Fitting an antibody to a Streptomyces DUF2470 protein

How do you cover a greasy patch without stranding the charges around it? That is the problem posed by this site on a DUF2470 domain-containing protein from Streptomyces. Across a helix, a loop and a strand, hydrophobic side chains sit beside acids and bases that need either water or a polar partner.

Target sequence: MPTEHPVRISGPDDAPPETAAIRLIALLPKGWRATVLDCHDGTATLRLTVPDGLTPPAVDRTLDDILANPVLRGWTKA

Starting antibody Fv: VH: QVQLVQSGAEVKKPGSSVKVSCKASGYTLTTLEFSWVRQAPGQGLEWIGGIFLFTDLINYNAKFQGRVTITVDKSTTTAYMELSSLRSEDTAVYFCARLVTEDDEPLRYVWGQGTTVTVSS VL: DIQMTQSPSSLSASVGDRVTITCKASQSVDSLFAWYQQKPGKAPKFLIYAPPIRLSGVPDRFSGSGSGTDFTLTISSLQPEDFATYFCQQYSSIPQTFGQGTKLEIK

Co-folded model of the target and the binder:
Amino acid sequence: MPTEHPVRISGPDDAPPETAAIRLIALLPKGWRATVLDCHDGTATLRLTVPDGLTPPAVDRTLDDILANPVLRGWTKA
Amino acid sequence: QVQLVQSGAEVKKPGSSVKVSCKASGYTLTTLEFSWVRQAPGQGLEWIGGIFLFTDLINYNAKFQGRVTITVDKSTTTAYMELSSLRSEDTAVYFCARLVTEDDEPLRYVWGQGTTVTVSS
Amino acid sequence: DIQMTQSPSSLSASVGDRVTITCKASQSVDSLFAWYQQKPGKAPKFLIYAPPIRLSGVPDRFSGSGSGTDFTLTISSLQPEDFATYFCQQYSSIPQTFGQGTKLEIK
């Protein structure tokens, strides 16, 4: 069973959360899916669907690597 | 299979407007953005603008100075681009592109077949 | 606007050749960059984004590399169906911009 993992990120004041959401999705591994739930007030909220068999720490580690990418500079888990 | 079907070719006079449609067929839940790109004869590609479906945020290329309007009918998953005050320089093939997420691809652009707009007196 | 400059503008090559096409951005686009293939009368076909990520169904003879300002598309062994025009694109800044294209022709 694929599992769902919530992700909420926040960033700089005048950075569009819509663009950050798209950039995060672009960096997902193949087999991962995302739904954008909300973007407002410098924040993007997504729901990730990850392949079955991934541990919560492995999912978190992948997200940390994605957020370290320069294209998401200034965006952090909220 | 996601496909985009655009409206048919149009011949327009200078000063008039054109509205091009782009209907997505197939599964609609994975659409993130519609965007519009044009290609003048023998020329490269030029981005016109796009709309994020999850927030309805629209971005336009400033080159078009308020001559362009992008809309979406979410119930039919149909995007529209209207370009007003047409000039001969607006003669081009107009493409829509749909940014989607699929099982094996986190992001994928799917392009419509193009709509030829000819502006001549 | 970010200018995307491709080299060369056109190229003649034979089936089996290795071909390299470059694209230079006027300022950094990080990895927010893509390569497209376009055949006459057709819509562009998405090949590679955020290099080196290749779309499913794109043959592995196509590879992309680079980040920042300098990007390369390589076709390791040309096939007859590869003769087309290739465009680069940045989607880092608004307006998104494309290179002028590289026409790849059979020698």

Antibody residues are marked HC (heavy chain) or LC (light chain) and numbered sequentially along each chain; unmarked residues are the target's. Each design mutates the best one so far, the parent sequence. All structures and changes in binding come from computation, not experiment.

1. Problem: What do HC L32->V in CDR-H1 and LC S31->I and LC L32->N in CDR-L1 do together? Solution: Predicted affinity is far lower. In the parent sequence, HC L32 rests against target I22, and LC L32 against R23 and V71. Shortening one leucine and making the other polar may strip away hydrophobic cover, but the variant cannot be placed reliably enough to tell.

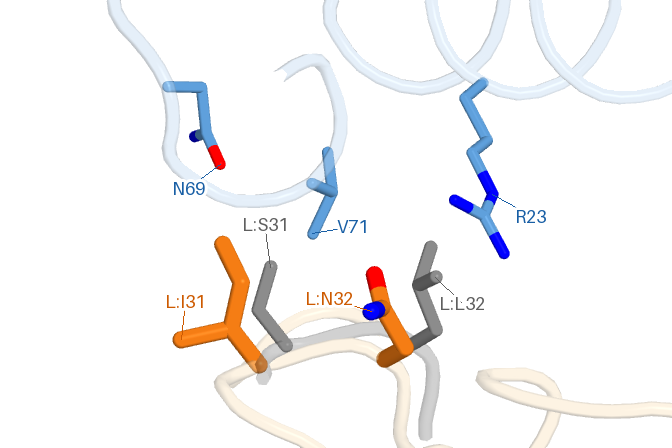
LC L32->N and LC S31->I, overlaid on the parent pose near target R23, N69 and V71, with old side chains gray, new ones orange and target residues blue. The close-ups each come from a single predicted structure, whose polar contacts are dashed; the description keeps to bonds found in a majority of the models.

2. Problem: How does CDR-H2 respond to HC F54->V and HC T55->S? Solution: The design ranks higher and becomes the parent sequence. HC V54 gives up the ring's contacts with E18 and I22, keeps V36 and C39, and adds D38. HC S55 preserves the hydrogen bond to E18. The smaller pair may sit more comfortably beside the target strand.

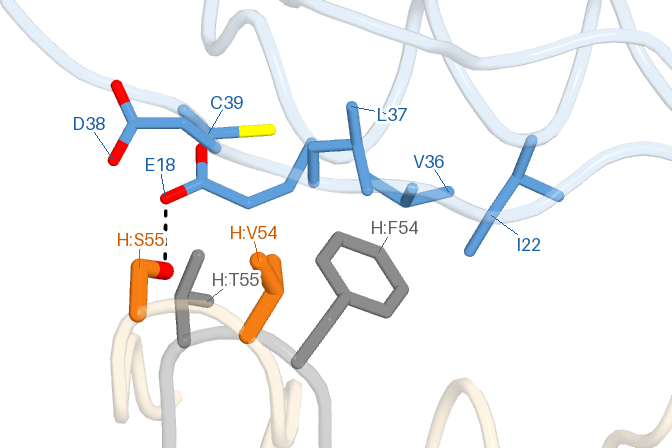
HC F54->V and HC T55->S with target E18, I22 and V36 through C39.

3. Problem: What about HC F52->R and HC S55->H in the same loop? Solution: The pair is predicted to be strongly deleterious. No dependable structure emerges, but the likely costs are the HC F52 ring lying against E18 and I22, and the difficulty of fitting histidine where serine sits.

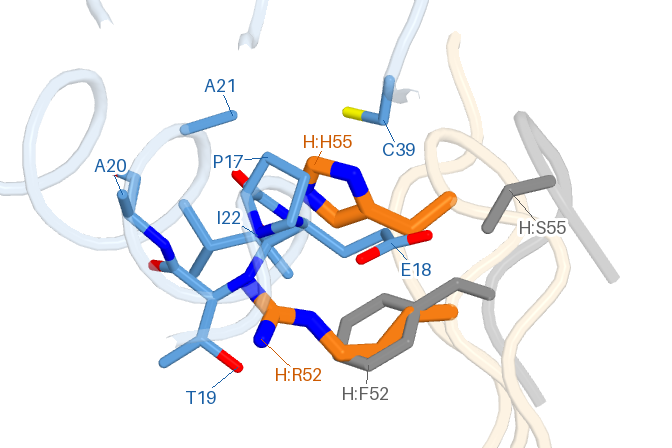
HC F52->R and HC S55->H, overlaid on the parent pose near target E18, I22 and C39.

4. Problem: What follows from HC L32->Y, HC V54->P and HC L99->W, one in each heavy-chain CDR? Solution: This design ranks far lower, and its placement is uncertain. In the parent sequence, HC L99 meets I22 and HC L32 grazes it. Large rings could crowd that spot, while proline could distort the loop facing the strand.

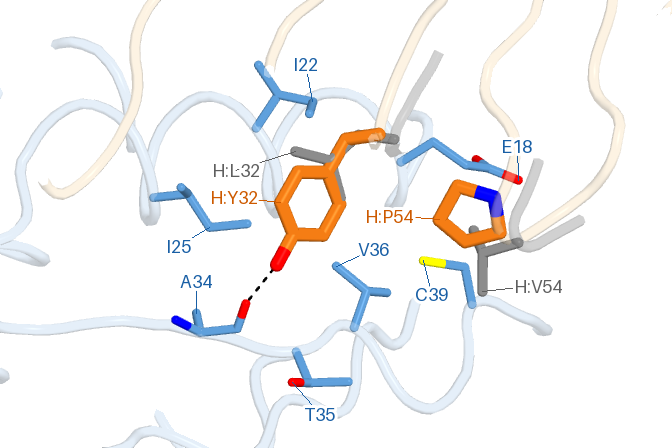
HC L32->Y and HC V54->P with target I22, I25, V36 and C39.

5. Problem: How do HC V54->I and HC L57->K fare in CDR-H2? Solution: They are predicted to be neutral, and the parent sequence stays. Isoleucine extends the strand contact to L37, and lysine lies against E18 as leucine does. Despite their opposite charges, lysine and E18 form no salt bridge here.

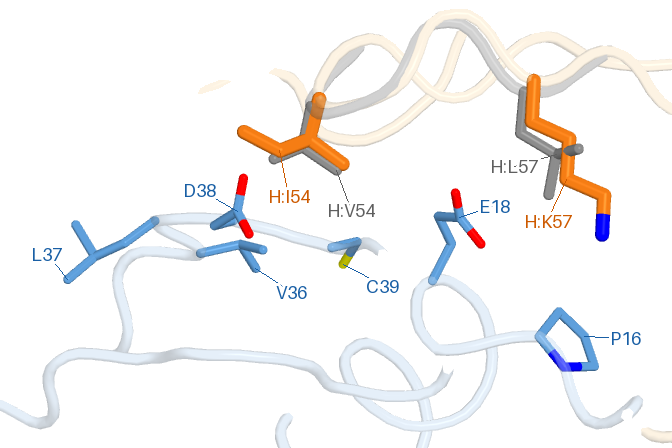
HC V54->I and HC L57->K with target P16, E18 and V36 through C39.

6. Problem: What happens with HC V54->Y, HC S55->H, LC S31->D and LC S56->Y? Solution: Predicted affinity is much lower, with no trustworthy model of the complex. The original light-chain serines only brush V71 and K30, whereas the heavy-chain pair engages the strand and E18. Crowding in CDR-H2 is plausible, though not isolated.

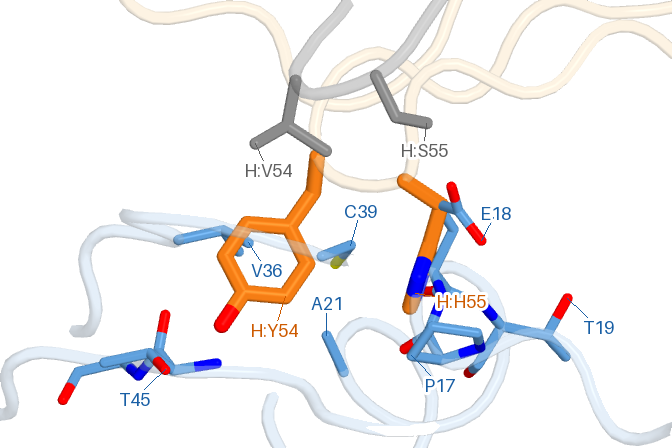
HC V54->Y and HC S55->H, overlaid on the parent pose near target E18, V36 and C39.

7. Problem: What does HC E102->S in CDR-H3 do alone? Solution: It is predicted to be beneficial and is carried forward. Both side chains only skim R33, so local contacts do not explain the gain. Elsewhere, HC L32 settles back against I22, perhaps reflecting a small adjustment in fit.

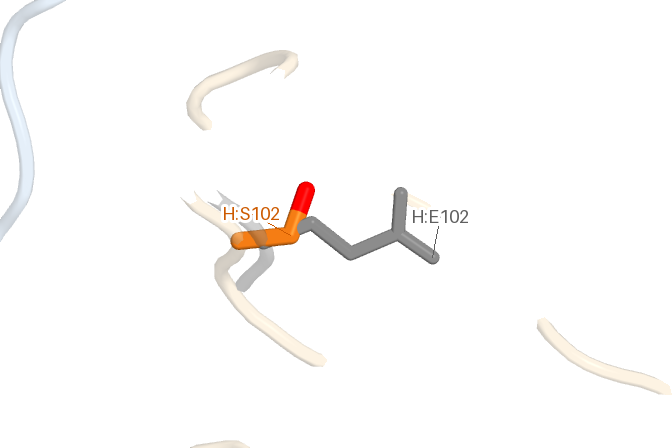
HC E102->S, with no target residue near enough to draw.

8. Problem: How does HC T31->G in CDR-H1 combine with LC S92->D in CDR-L3? Solution: The design ranks lower and is dropped. Yet LC D92 gains a salt bridge and a backbone hydrogen bond to R23. HC position 31 has no lasting target contact either way, so glycine may exact an indirect cost by loosening its loop.

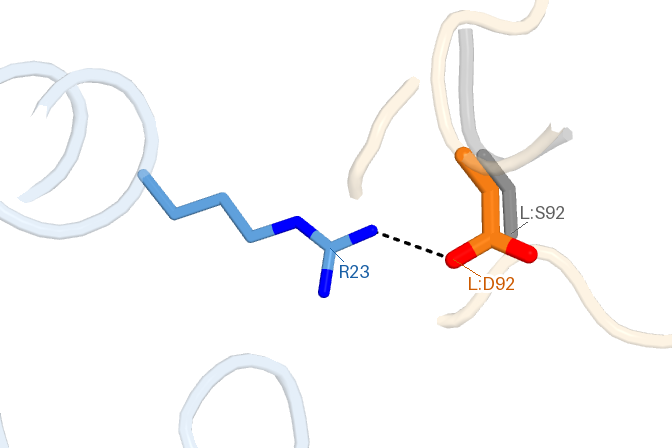
LC S92->D with target R23.

9. Problem: What if LC S92->D comes with HC I58->T, HC T101->S and LC I94->F? Solution: Predicted affinity is higher, and all four join the parent sequence. LC D92 engages R23 as before, while HC S101 in CDR-H3 gains a hydrogen bond to the A34 backbone. The other two make no stable target contact. The new polar links are the likeliest contributors, although their effects cannot be separated.

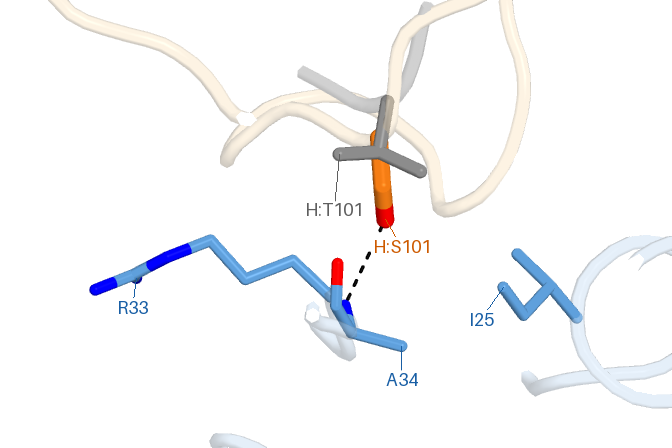
HC T101->S with target I25, R33 and A34.

10. Problem: What comes of pairing HC L57->K with LC S31->V? Solution: The design ranks higher, and both are kept. Where serine only grazes V71, LC V31 nestles against R23, A26, L27 and V71. Nearby, LC D30 gains a salt bridge to R23, though LC Y49 loses its packing against A26. HC K57 hardly reaches the target, so valine's hydrophobic surface is the more probable cause.

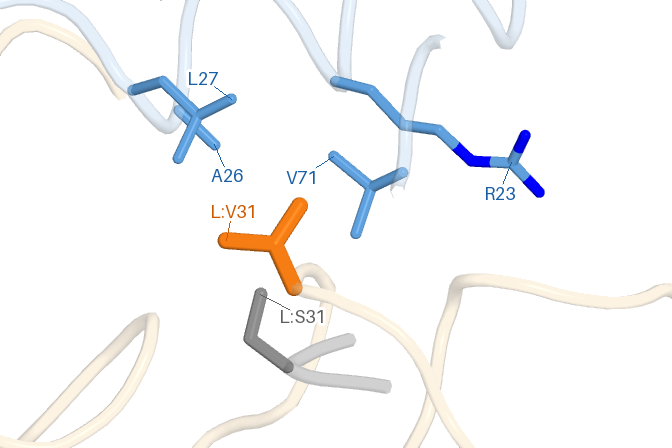
LC S31->V with target R23, A26, L27 and V71.

11. Problem: What is the effect of HC E105->D, LC D30->E and LC Y91->F? Solution: The set is predicted to be beneficial and becomes the parent sequence. In CDR-H3, the shorter HC D105 turns a glancing contact with K30 into a salt bridge. LC E30 trades its predecessor's bridge to R23 for packing, LC V31 slips off A26 and L27, and LC F91 makes no steady contact. A better-placed acid at K30 may outweigh the losses.

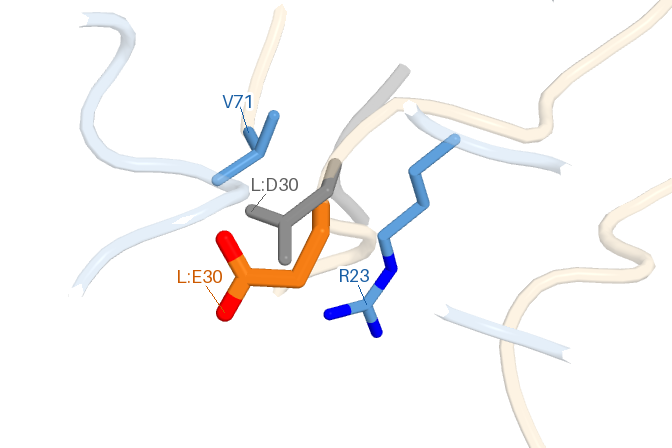
LC D30->E with target R23 and V71.

12. Problem: Where do HC V54->T, HC K57->I and HC S101->T lead? Solution: Predicted affinity is far lower. HC T54 retains only V36 along the strand, HC T101 loses the hydrogen bond to A34, and HC I57 remains peripheral. Losing that bond may be costly, as may putting a hydroxyl where valine offers a methyl group.

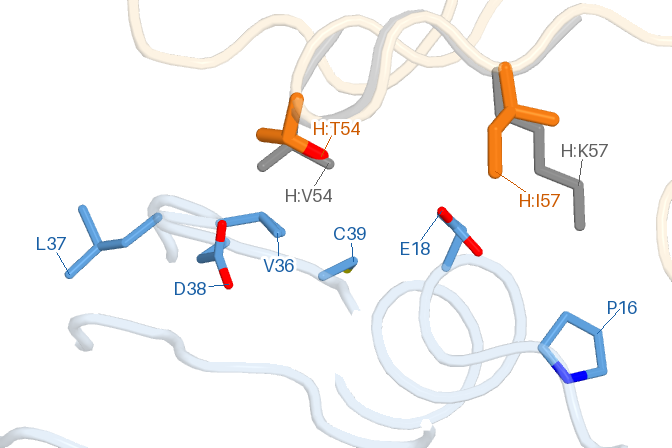
HC V54->T and HC K57->I with target P16, E18 and V36 through C39.

13. Problem: How does the interface take the charge changes HC D105->T, LC E30->K and LC R54->H? Solution: The rank is about the same, and none is kept. The K30 salt bridge disappears, and LC K30 brings a positive charge near R23 while still lying against it and V71. LC H54 in CDR-L2 preserves a backbone hydrogen bond to target K30. These charges seem negotiable, which tempers the salt-bridge explanation for design 11.

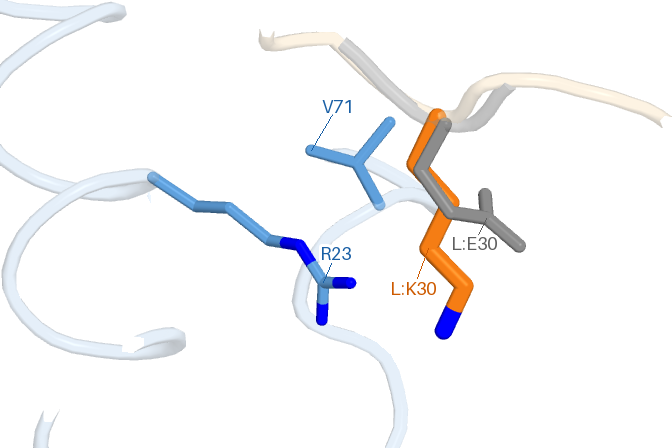
LC E30->K with target R23 and V71.

14. Problem: What about LC E30->L with LC L55->E? Solution: Predicted affinity is essentially unchanged, so the parent sequence stands. LC L30 keeps V71 but leaves R23, which regains a backbone hydrogen bond with LC D92. LC E55, like the leucine it replaces, only brushes K30, apparently too loosely for its charge to pay off.

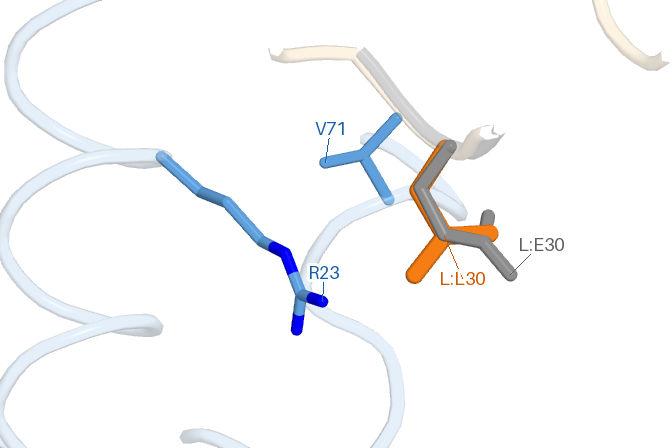
LC E30->L with target R23 and V71.

15. Problem: What does HC S55->G do by itself? Solution: It is predicted to be neutral and is not adopted. The serine's hydrogen bond to E18 vanishes, but HC K57 forms a salt bridge with that acid. Likewise, HC L32 meets I22 as HC F52 leaves it. Neighbors appear able to compensate.

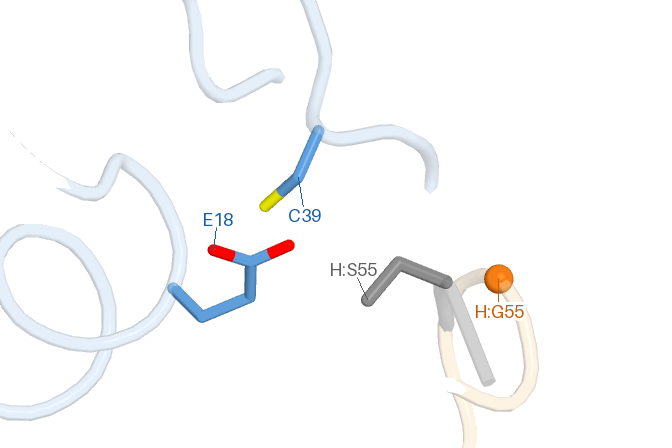
HC S55->G with target E18 and C39.

16. Problem: How do HC L99->V, LC E30->R, LC L32->P and LC R54->G fare together? Solution: The design ranks far lower. HC V99 no longer reaches I22, and LC P32 only grazes I22 and R23. LC R30 still meets V71, and LC G54 keeps the backbone bond to K30. Since those last two positions tolerate other mutations, lost leucine packing on the helix is the leading suspect.

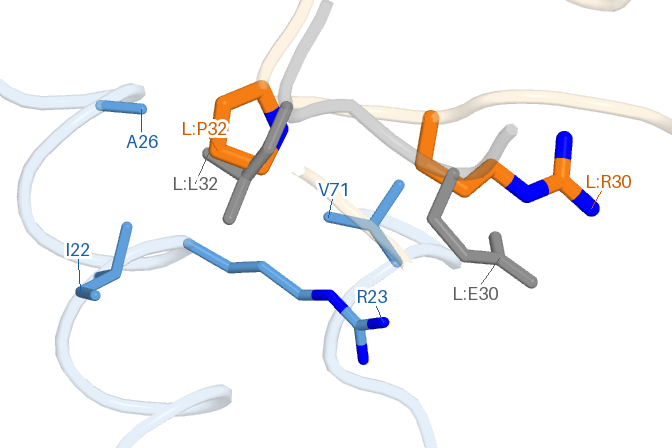
LC E30->R and LC L32->P with target I22, R23, A26 and V71.

17. Problem: What results from HC V54->A and HC S102->G? Solution: Predicted affinity holds level, and the parent sequence is retained. HC G102 skims W32 and R33 as serine does. HC A54 keeps only V36, while HC S55 moves snugly against E18. Threonine sheds the same strand contacts in design 12, so their loss alone probably does not explain that drop.

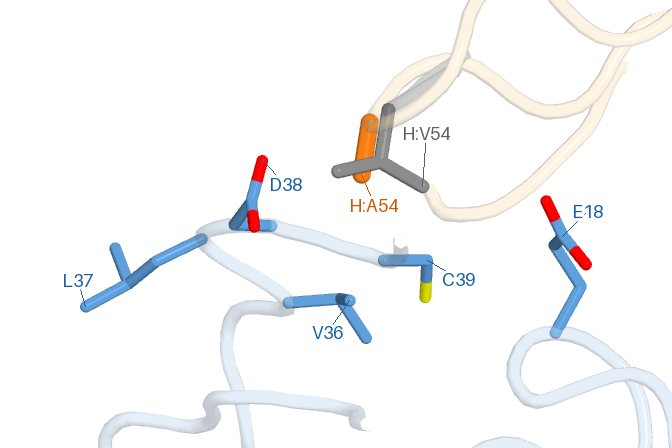
HC V54->A with target E18 and V36 through C39.

18. Problem: What do HC F52->L and HC S55->D do? Solution: They are predicted to be deleterious and are left behind. HC L52 touches P16 and E18 but not I22, and HC D55 puts a negative charge beside E18 despite making a backbone hydrogen bond to it. The antibody shifts, drawing HC V54 off V36 and L37. Repulsion and the missing ring may both contribute.

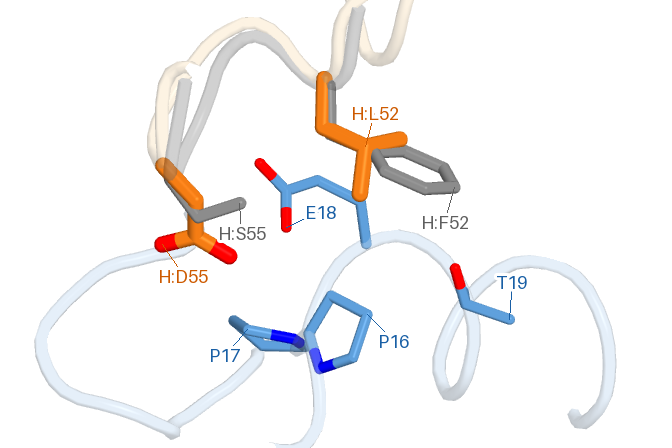
HC F52->L and HC S55->D near target P16 through T19, with the parent antibody overlaid on the new pose.

The best overall is design 11, which ranks far higher than the start and has a confidently predicted interface. It carries HC F54->V, HC T55->S, HC L57->K, HC I58->T, HC T101->S, HC E102->S and HC E105->D, along with LC D30->E, LC S31->V, LC Y91->F, LC S92->D and LC I94->F.

Final sequence: VH: QVQLVQSGAEVKKPGSSVKVSCKASGYTLTTLEFSWVRQAPGQGLEWIGGIFLVSDKTNYNAKFQGRVTITVDKSTTTAYMELSSLRSEDTAVYFCARLVSSDDDPLRYVWGQGTTVTVSS VL: DIQMTQSPSSLSASVGDRVTITCKASQSVEVLFAWYQQKPGKAPKFLIYAPPIRLSGVPDRFSGSGSGTDFTLTISSLQPEDFATYFCQQFDSFPQTFGQGTKLEIK

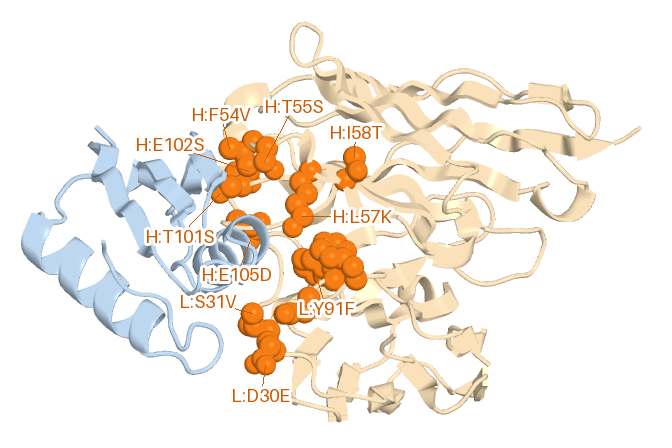
The final complex, with the target pale blue, the antibody pale orange and side chains that differ from the start as orange spheres.

The predictions chiefly favor hydrophobic cover for the target helix around I22, I25 and A26. That means an aromatic ring at HC 52 and leucines at HC 32, HC 99, HC 107 and LC 32, with LC V31 extending the cover to R23 and V71. Along the strand, they favor a modest aliphatic side chain at HC 54 and a serine at HC 101 that can reach the A34 backbone. Next door at HC 102, serine is preferred to glutamate.

Around this core, the favored design gives the target's charges partners: HC S55 for E18, LC D92 for R23, HC D103 for R33 and HC D105 for K30. None is shown to be essential, and HC 105, LC 30 and LC 54 accept quite different chemistry. The things to avoid, all inferred from combined mutations, are shortening or greatly enlarging the leucines around I22, replacing the HC 52 ring, putting bulk or an acid at HC 55, placing proline or a polar side chain at HC 54, and introducing glycine at HC 31.